# Minibinder variants against a TerB family tellurite resistance protein

The target was a TerB family tellurite resistance protein from Chromatiales.

Target sequence: MIKRLLDQIVAVISAPASPTTDAAARDAAIRMATAVLMVDVARADHVFEDSEFERVLQLVQSHFRLAPEDAAELVSLASDKAEELTSAYEVTSILHQYLDADEEARIVGLLWQVAYADGQLDKYEDSLVLKISDLLHVSRGRVMRLKHDAAQEARQRSS

Starting binder, 75 residues: SRLTRKERWYRILRRLAPQALARHLAANGGPGGAEERDAALRDFFRELDEAFRNPSLSTSDLWAPFRDYRRRLAA

The two are predicted to dock like this:
């Protein structure tokens, strides 16, 4: 099941680039899995606010160094995939398989930045980021530090 | 939600298209192919609006005109 999902993700996002290496396929899977989690957080209360959506686009573009158009297409595909999935478990398993602890912590940081997109954190987003961070095995102390950093960055961006 | 998924992507693609053209012109300079690129943007807006107005078409149907547009910019 997880291998089949991974194969579907790699096939969808690898085909246009025609990558010939396992590293390119791995990187494409990481990008898709990360984007799916970010979309899930932005939709945590079943309302996908435009500010959170725009923040997801910005963060995907900067984190993966994608052209704006490529980031937009990735997020569109990730939105479709997020509608199909019933839980974050399959997606976090892909990330945990490929990422080291520092990379997983960086993903959690991105999720907090999405959750703080409008400068406020709602209960559903908070609970979901904490659940995802547990599935990625990021220590609670590190998770809370990343939360604080995202909250502070959101206040500075709003001023 | 206030915006449907199709409406959200329509607005984004409509914004990205002229920005992509502006970035292309800044990077490449010169007048060569300017009319072709302007025609590509006009054709994109027409095709995007047609796909958006058609209730039988979904969000994914908005992406085909945009990919065609990007290919024409790169040509």
């Amino acid at each position: 099941m997880i291998k089949r999902l991974l194969d579907q993700i790699v096939a969808v996002i690898s085909a246009p680039a025609s990558p010939t290496t396992d590293a390119a396929a791995r990187d494409a899977a990481i990008r898709m899995a990360t984007a799916v989690l970010m979309v899930d957080v932005a939709r945590a209360d079943h309302v996908f606010e435009d500010s959170e959506f725009e923040r997801v686009l910005q963060l995907v573009q900067s984190h993966f160094r994608l052209a704006p158009e490529d980031a937009a297409e990735l997020v569109s595909l990730a939105s479709d995939k997020a509608e199909e999935l019933t839980s974050a478990y399959e997606v976090t398993s892909i990330l945990h398989q490929y990422l080291d602890a520092d990379e997983e912590a960086r993903i959690v940081g991105l999720l907090w930045q999405v959750a703080y997109a409008d400068g406020q954190l709602d209960k559903y987003e908070d609970s979901l980021v904490l659940k995802i961070s547990d599935l990625l095995h990021v220590s609670r102390g590190r998770v809370m530090r990343l939360k604080h950093d995202a909250a502070q960055e959101a206040r500075q961006r709003s001023s | 939600s206030r915006l449907t998924r199709k409406e959200r992507w329509y607005r984004i693609l409509r914004r990205l298209a002229p920005q992509a053209l502006a970035r292309h012109l800044a990077a490449n300079g010169g007048p060569g192919g300017a009319e072709e690129r302007d025609a590509a943007l006009r054709d994109f807006f027409r095709e995007l609006d047609e796909a958006f107005r058609n209730p039988s078409l979904s969000t994914s149907d908005l992406w085909a005109p945009f990919r065609d547009y990007r290919r024409r910019l790169a040509a």

Nothing was measured in a laboratory: every structure and outcome here is a computed prediction.

## Contacts with target E54, P68 and E69

The first variant, F66Y, added a hydroxyl to a ring in binder helix 3 that lay against target E69. It scored far below the starting design. Y66 still met E69, but binder R70 lost its salt bridge to target D70. The site may have little room for an extra polar group.

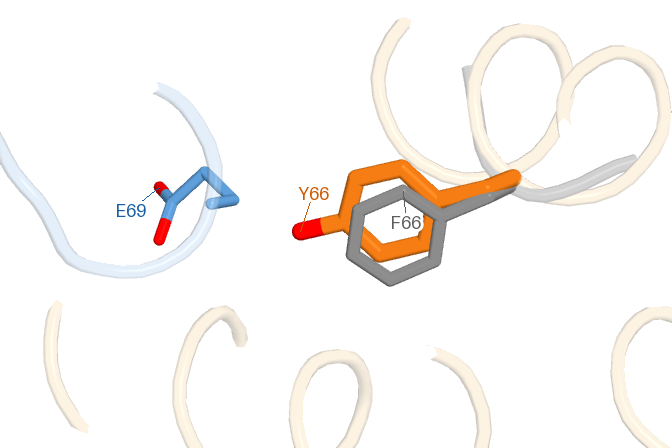
F66Y beside target E69, with the old side chain in gray, the new one in orange and target residues in blue. Dashes in these pictures mark polar contacts in a single prediction; the discussion ignores those that don't recur across predictions.

In binder helix 1, R23 rested on target P68 and formed a salt bridge with target E69. The mutation R23V was predicted to be severely damaging. The binder could no longer be placed reliably on the target, plausibly because valine has neither the reach nor the charge of arginine.

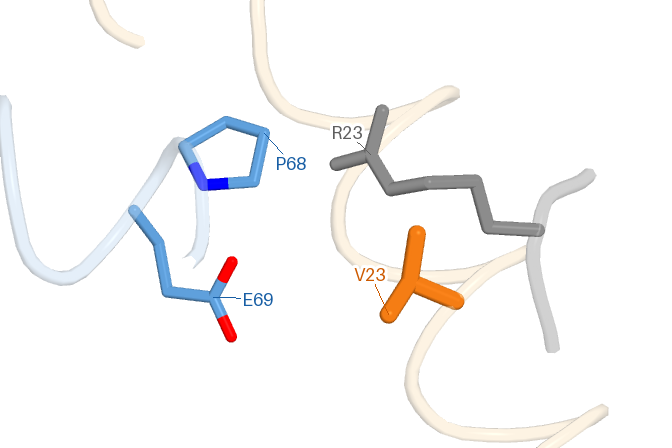
R23V with target P68 and E69.

R23N put a short, neutral amide in place of the same arginine. The predicted effect was negative relative to the starting design. N23 made no lasting contact with the target, suggesting that polarity alone could not replace a long, charged side chain.

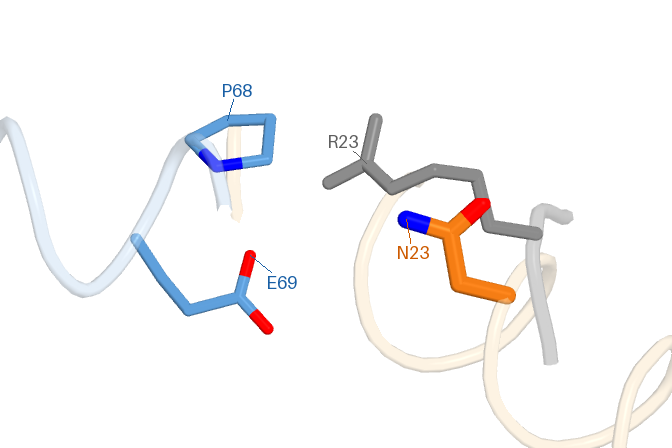
R23N with target P68 and E69.

R15F exchanged a helix 1 arginine, paired with target E54, for an aromatic ring. This variant fell far below the starting design and gave no dependable model of the complex. Phenylalanine cannot pair with a carboxylate and may have been poorly suited to this polar spot.

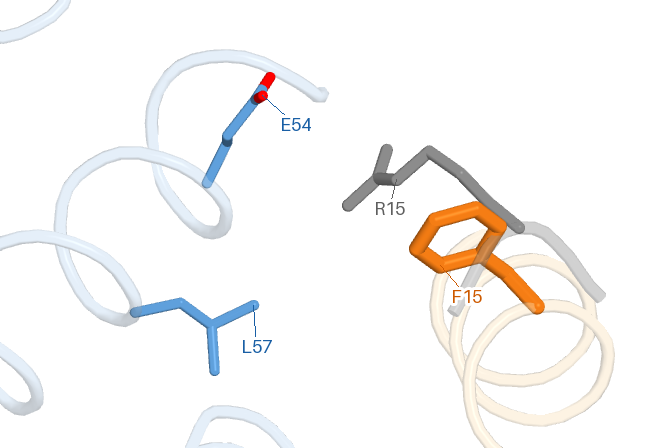
R15F with target E54 and L57.

R23Q tested a longer amide at the binder position touching target P68 and E69. The predicted effect was strongly negative, and the binder's placement was uncertain. Glutamine restores some length but no charge, which pointed to the salt bridge as an important part of the arginine's role.

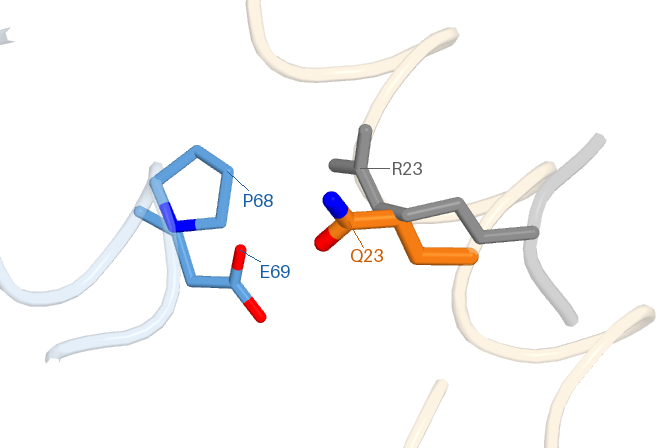
R23Q with target P68 and E69.

A20V enlarged a helix 1 alanine that only grazed target E69. The mutation was predicted to be advantageous, and the variant became the best design so far. V20 packed against E69, probably filling a small gap beside the nonpolar stem of the glutamate.

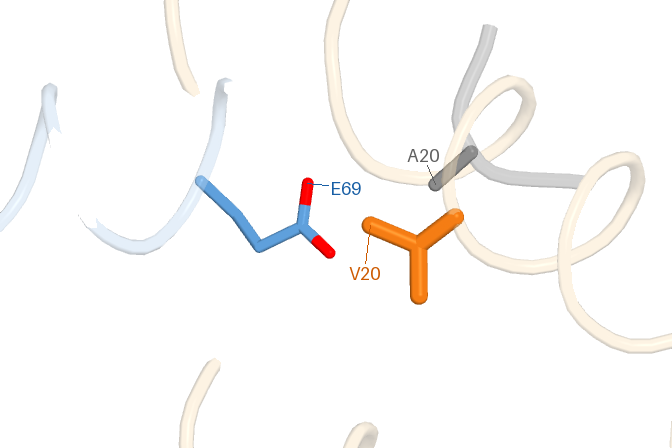
A20V with target E69.

## Outlying positions and the contact with target D70

N28D introduced a negative charge into binder helix 1, at a residue with no consistent target contact. It scored far below the best design so far, the A20V variant, and yielded no reliable binding arrangement. The contacts did not explain this result.

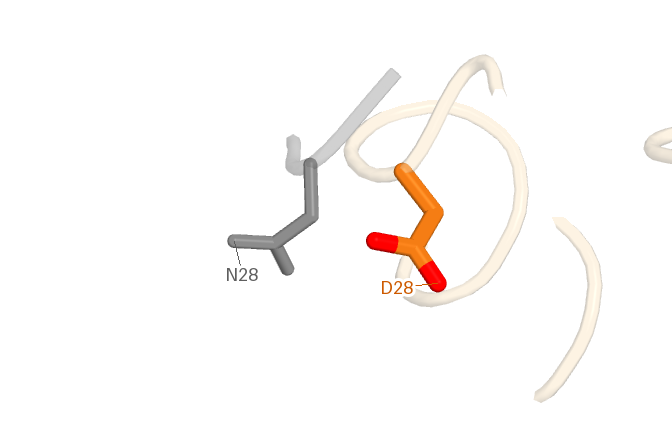
N28D, with no target residue near enough to be drawn.

R70 in binder helix 3 lay against target E69 and formed a salt bridge with target D70. Replacing it with leucine, R70L, was predicted to be damaging. L70 held no contact with the target. Binder L16 also left target P68 and E69, and binder R23 came off P68, although binder R8 gained packing on target F48. The salt bridge may have helped to hold this end of the interface in place.

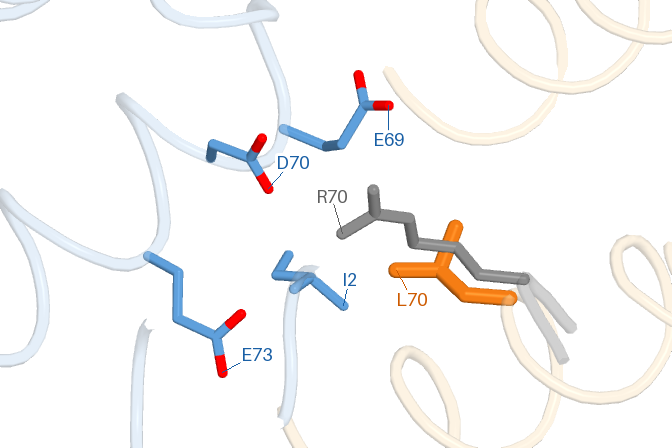
R70L with target I2, E69, D70 and E73.

E36R reversed a charge in binder helix 2, at a position without regular contact with the target. The predicted effect was strongly negative, and the complex could not be modelled with confidence. No lost contact at this position accounted for the drop, though an effect on the binder's own fold was possible.

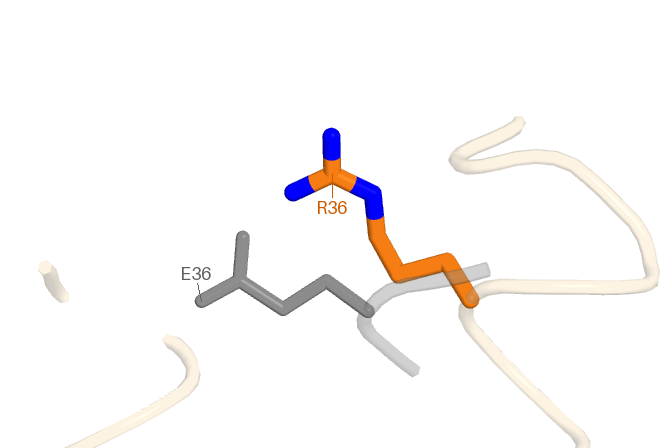
E36R, overlaid on the pose of the earlier design, with no target residue near enough to be drawn.

N54D placed an acid in a binder loop, where the asparagine had no stable target contact. The mutation was predicted to be tolerated, scoring about level with the best design so far, and was not carried forward. The aspartate likewise stayed clear of the target, which probably explained the lack of change.

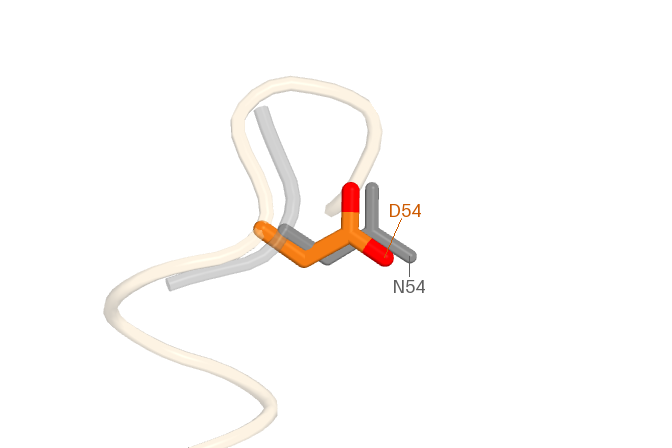
N54D, with no target residue near enough to be drawn.

## The target helix from E69 to S76

F66N replaced the binder ring lying on target E69 with a small amide. The variant scored far below the best design so far, and its position on the target was unresolved. Together with the tyrosine result, this suggested that the site favored a wholly nonpolar side chain.

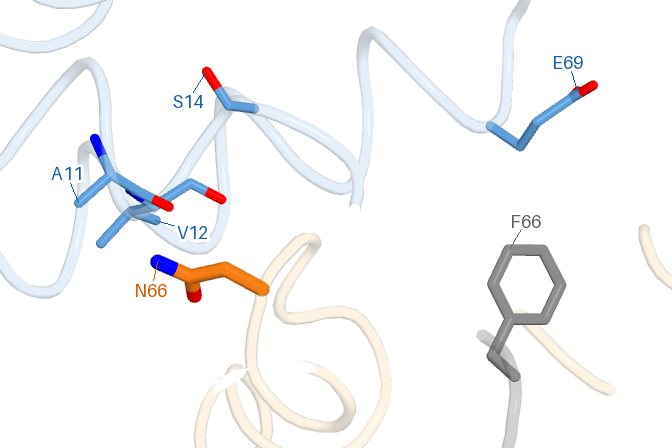
F66N, overlaid on the pose of the earlier design, with target A11, V12, S14 and E69.

W63H shrank a helix 3 tryptophan that covered target A72, E73 and S76 and formed a hydrogen bond with S76. It was predicted to be highly damaging. H63 kept the hydrogen bond and packing at S76 but no longer covered A72 or E73. Binder R67 lost its salt bridge to target E73, which binder R70 took up. Binder L16 left target E69, while binder R8 gained packing on target F48. The broad surface of the indole therefore seemed to matter beyond its hydrogen bond.

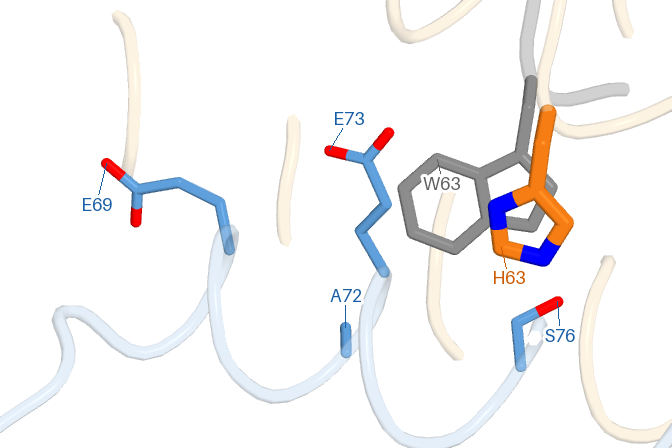
W63H with target E69, A72, E73 and S76.

V20R put a long, positive side chain where the binder's valine packed against target E69. The predicted effect was strongly negative, even though R20 both packed on E69 and formed a salt bridge with it. The contacts alone did not explain this. One possibility was that a second arginine crowded binder R23, which already paired with that glutamate.

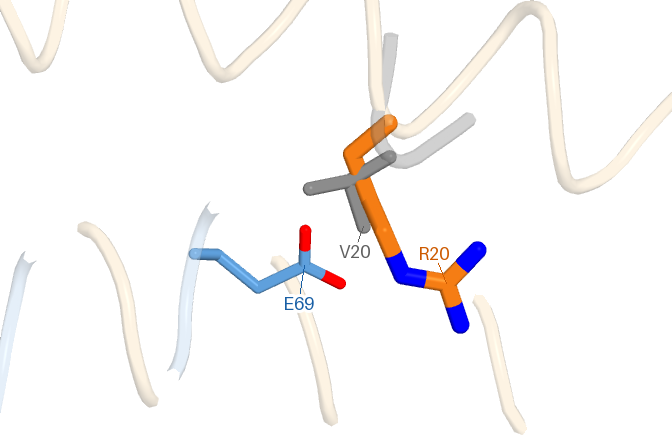
V20R with target E69.

R70V substituted a small, branched residue for the binder arginine touching target E69 and D70. This variant ranked far below the best design so far. V70 made no persistent target contact and binder L16 lost its packing on E69, while binder R8 and I12 gained packing on target F48 and L57, respectively. As with leucine, the missing salt bridge was a likely cause, and valine's poor fit to helices may have added to the cost.

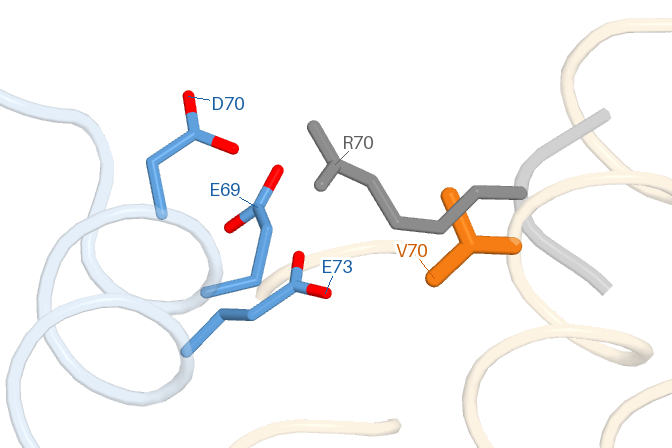
R70V with target E69, D70 and E73.

## The binder's N-terminal end and target F48 and F53

R5M removed a charge near the start of binder helix 1, where the arginine formed a salt bridge with target E83. The predicted effect was positive, making A20V/R5M the best design so far. M5 packed against target F48 and F53. Binder R8 gained packing on target D50 and binder W9 on target L57, while binder R15 lost its salt bridge to target E54. A flexible, nonpolar side chain against two aromatic rings was apparently worth more than the lost charge pairs.

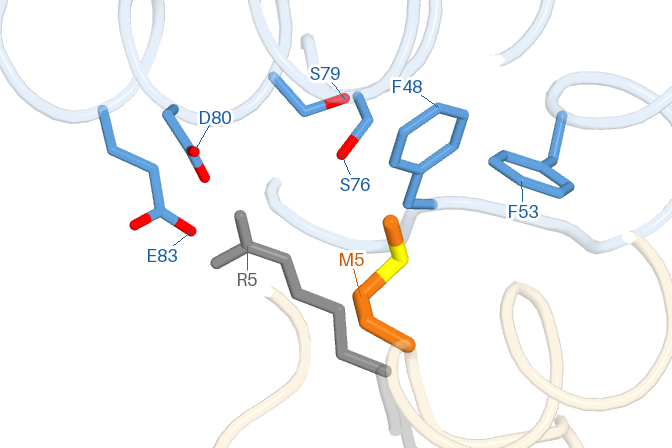
R5M with target F48, F53, S76, S79, D80 and E83.

I12Y introduced a large ring at a helix 1 position that packed on target F53. The variant scored below A20V/R5M. Y12 nevertheless reached target L57 and A72 as well as F53. Binder R8 gained packing on target E49 and binder R70 on target E69, and binder R15 paired with target E54 again. These additions did not explain the decline, although tyrosine may have been too bulky or too polar for this largely nonpolar patch.

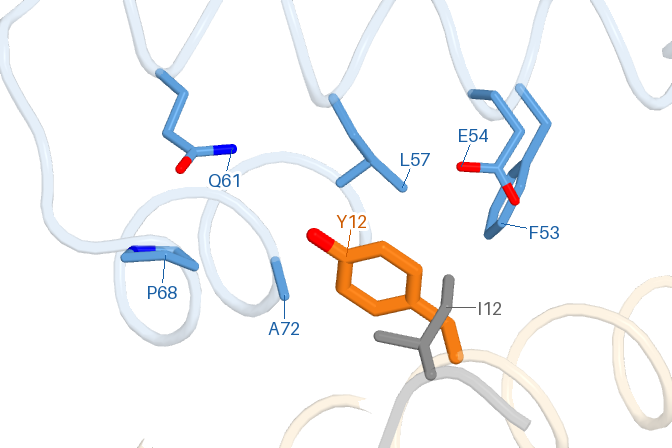
I12Y with target F53, E54, L57, Q61, P68 and A72.

T4A trimmed a residue in the binder's N-terminal loop that had no sustained target contact. It was predicted to be tolerated, with essentially no change from the best design so far, and was not retained. A4 also stayed off the target. Packing was lost between binder M5 and target F53, binder R8 and target D50, and binder W9 and target L57, so these particular contacts may have been marginal.

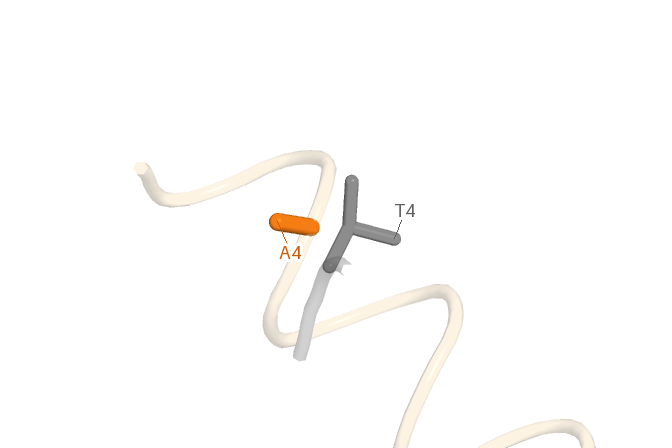
T4A, with no target residue near enough to be drawn.

## Binder side chains facing target P68 and E69

R23I placed a branched, nonpolar residue where the binder's arginine lay on target P68 and paired with target E69. The mutation was predicted to be severely damaging relative to A20V/R5M. I23 did not stay in contact with the target. Like valine, asparagine and glutamine, it lacked the combination of length and positive charge that this position seemed to require.

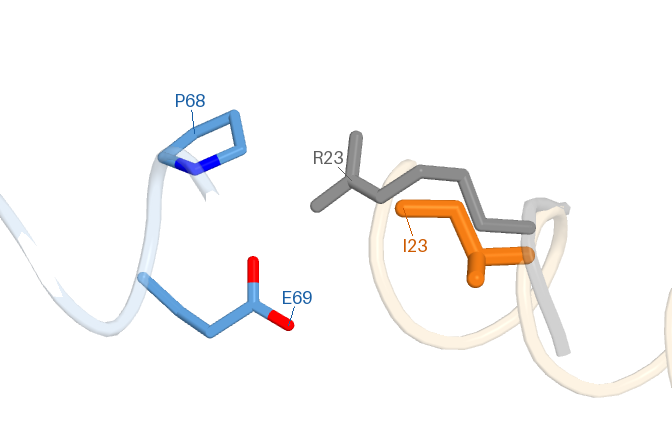
R23I with target P68 and E69.

F66L exchanged the binder ring on target E69 for an aliphatic side chain. It scored far below the best design so far. L66 only brushed E69, while binder R15 regained its salt bridge to target E54. Nonpolar character alone was apparently not enough: taken together, the substitutions here suggested a need for a flat ring without a polar group.

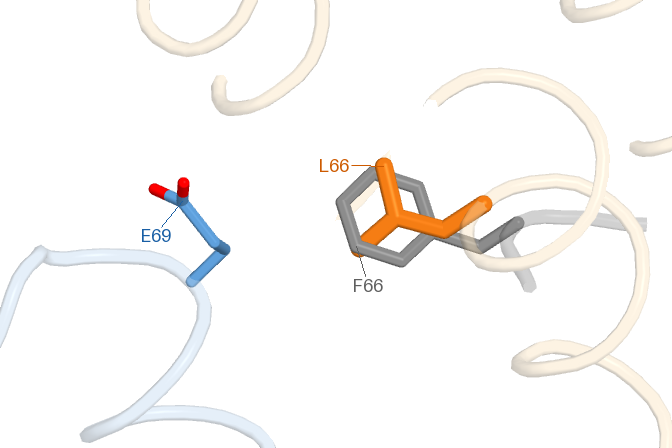
F66L with target E69.

## The overall best design

The best design was A20V/R5M. It scored far above the starting design, and its interface was predicted with confidence.

Final sequence: SRLTMKERWYRILRRLAPQVLARHLAANGGPGGAEERDAALRDFFRELDEAFRNPSLSTSDLWAPFRDYRRRLAA

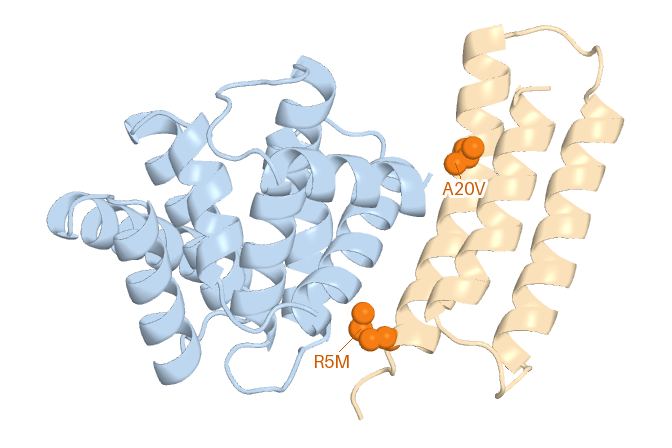
The whole final complex, with the target in pale blue, the binder in pale orange and the side chains that differ from the start as orange spheres.

## What this target wants from a binder

The predictions favored a binder whose helices 1 and 3 combined nonpolar packing with well-placed arginines. Near target F48 and F53, methionine was preferred to arginine at binder position 5, and isoleucine to tyrosine at position 12. Binder W9 spanned target F53, L57, A72, V75 and S76, and binder R8 formed a salt bridge with target D50 and a hydrogen bond to the backbone of target F48. Neither W9 nor R8 was mutated, so their importance was inferred from contacts alone.

Around target P68 and E69, the predictions favored a compact valine at binder position 20, an arginine at 23 and an unmodified phenyl ring at 66, with binder L16 packing alongside. Farther along that target helix, they favored the full indole of binder W63 over target A72, E73 and S76, and binder R70 paired with target D70. Binder R67, also untested, paired with target E73.

The changes to avoid, by these predictions, were neutral replacements for binder R23 or R70, a smaller ring at 63, any of the tested substitutes for F66, and a phenylalanine at 15. Adding positive charge was not a general remedy on this acidic surface, as V20R showed, and extra contacts did not guarantee better predicted binding, as I12Y showed. Positions away from the target also called for care: T4A and N54D were predicted to be tolerated, but N28D and E36R were predicted to be highly damaging.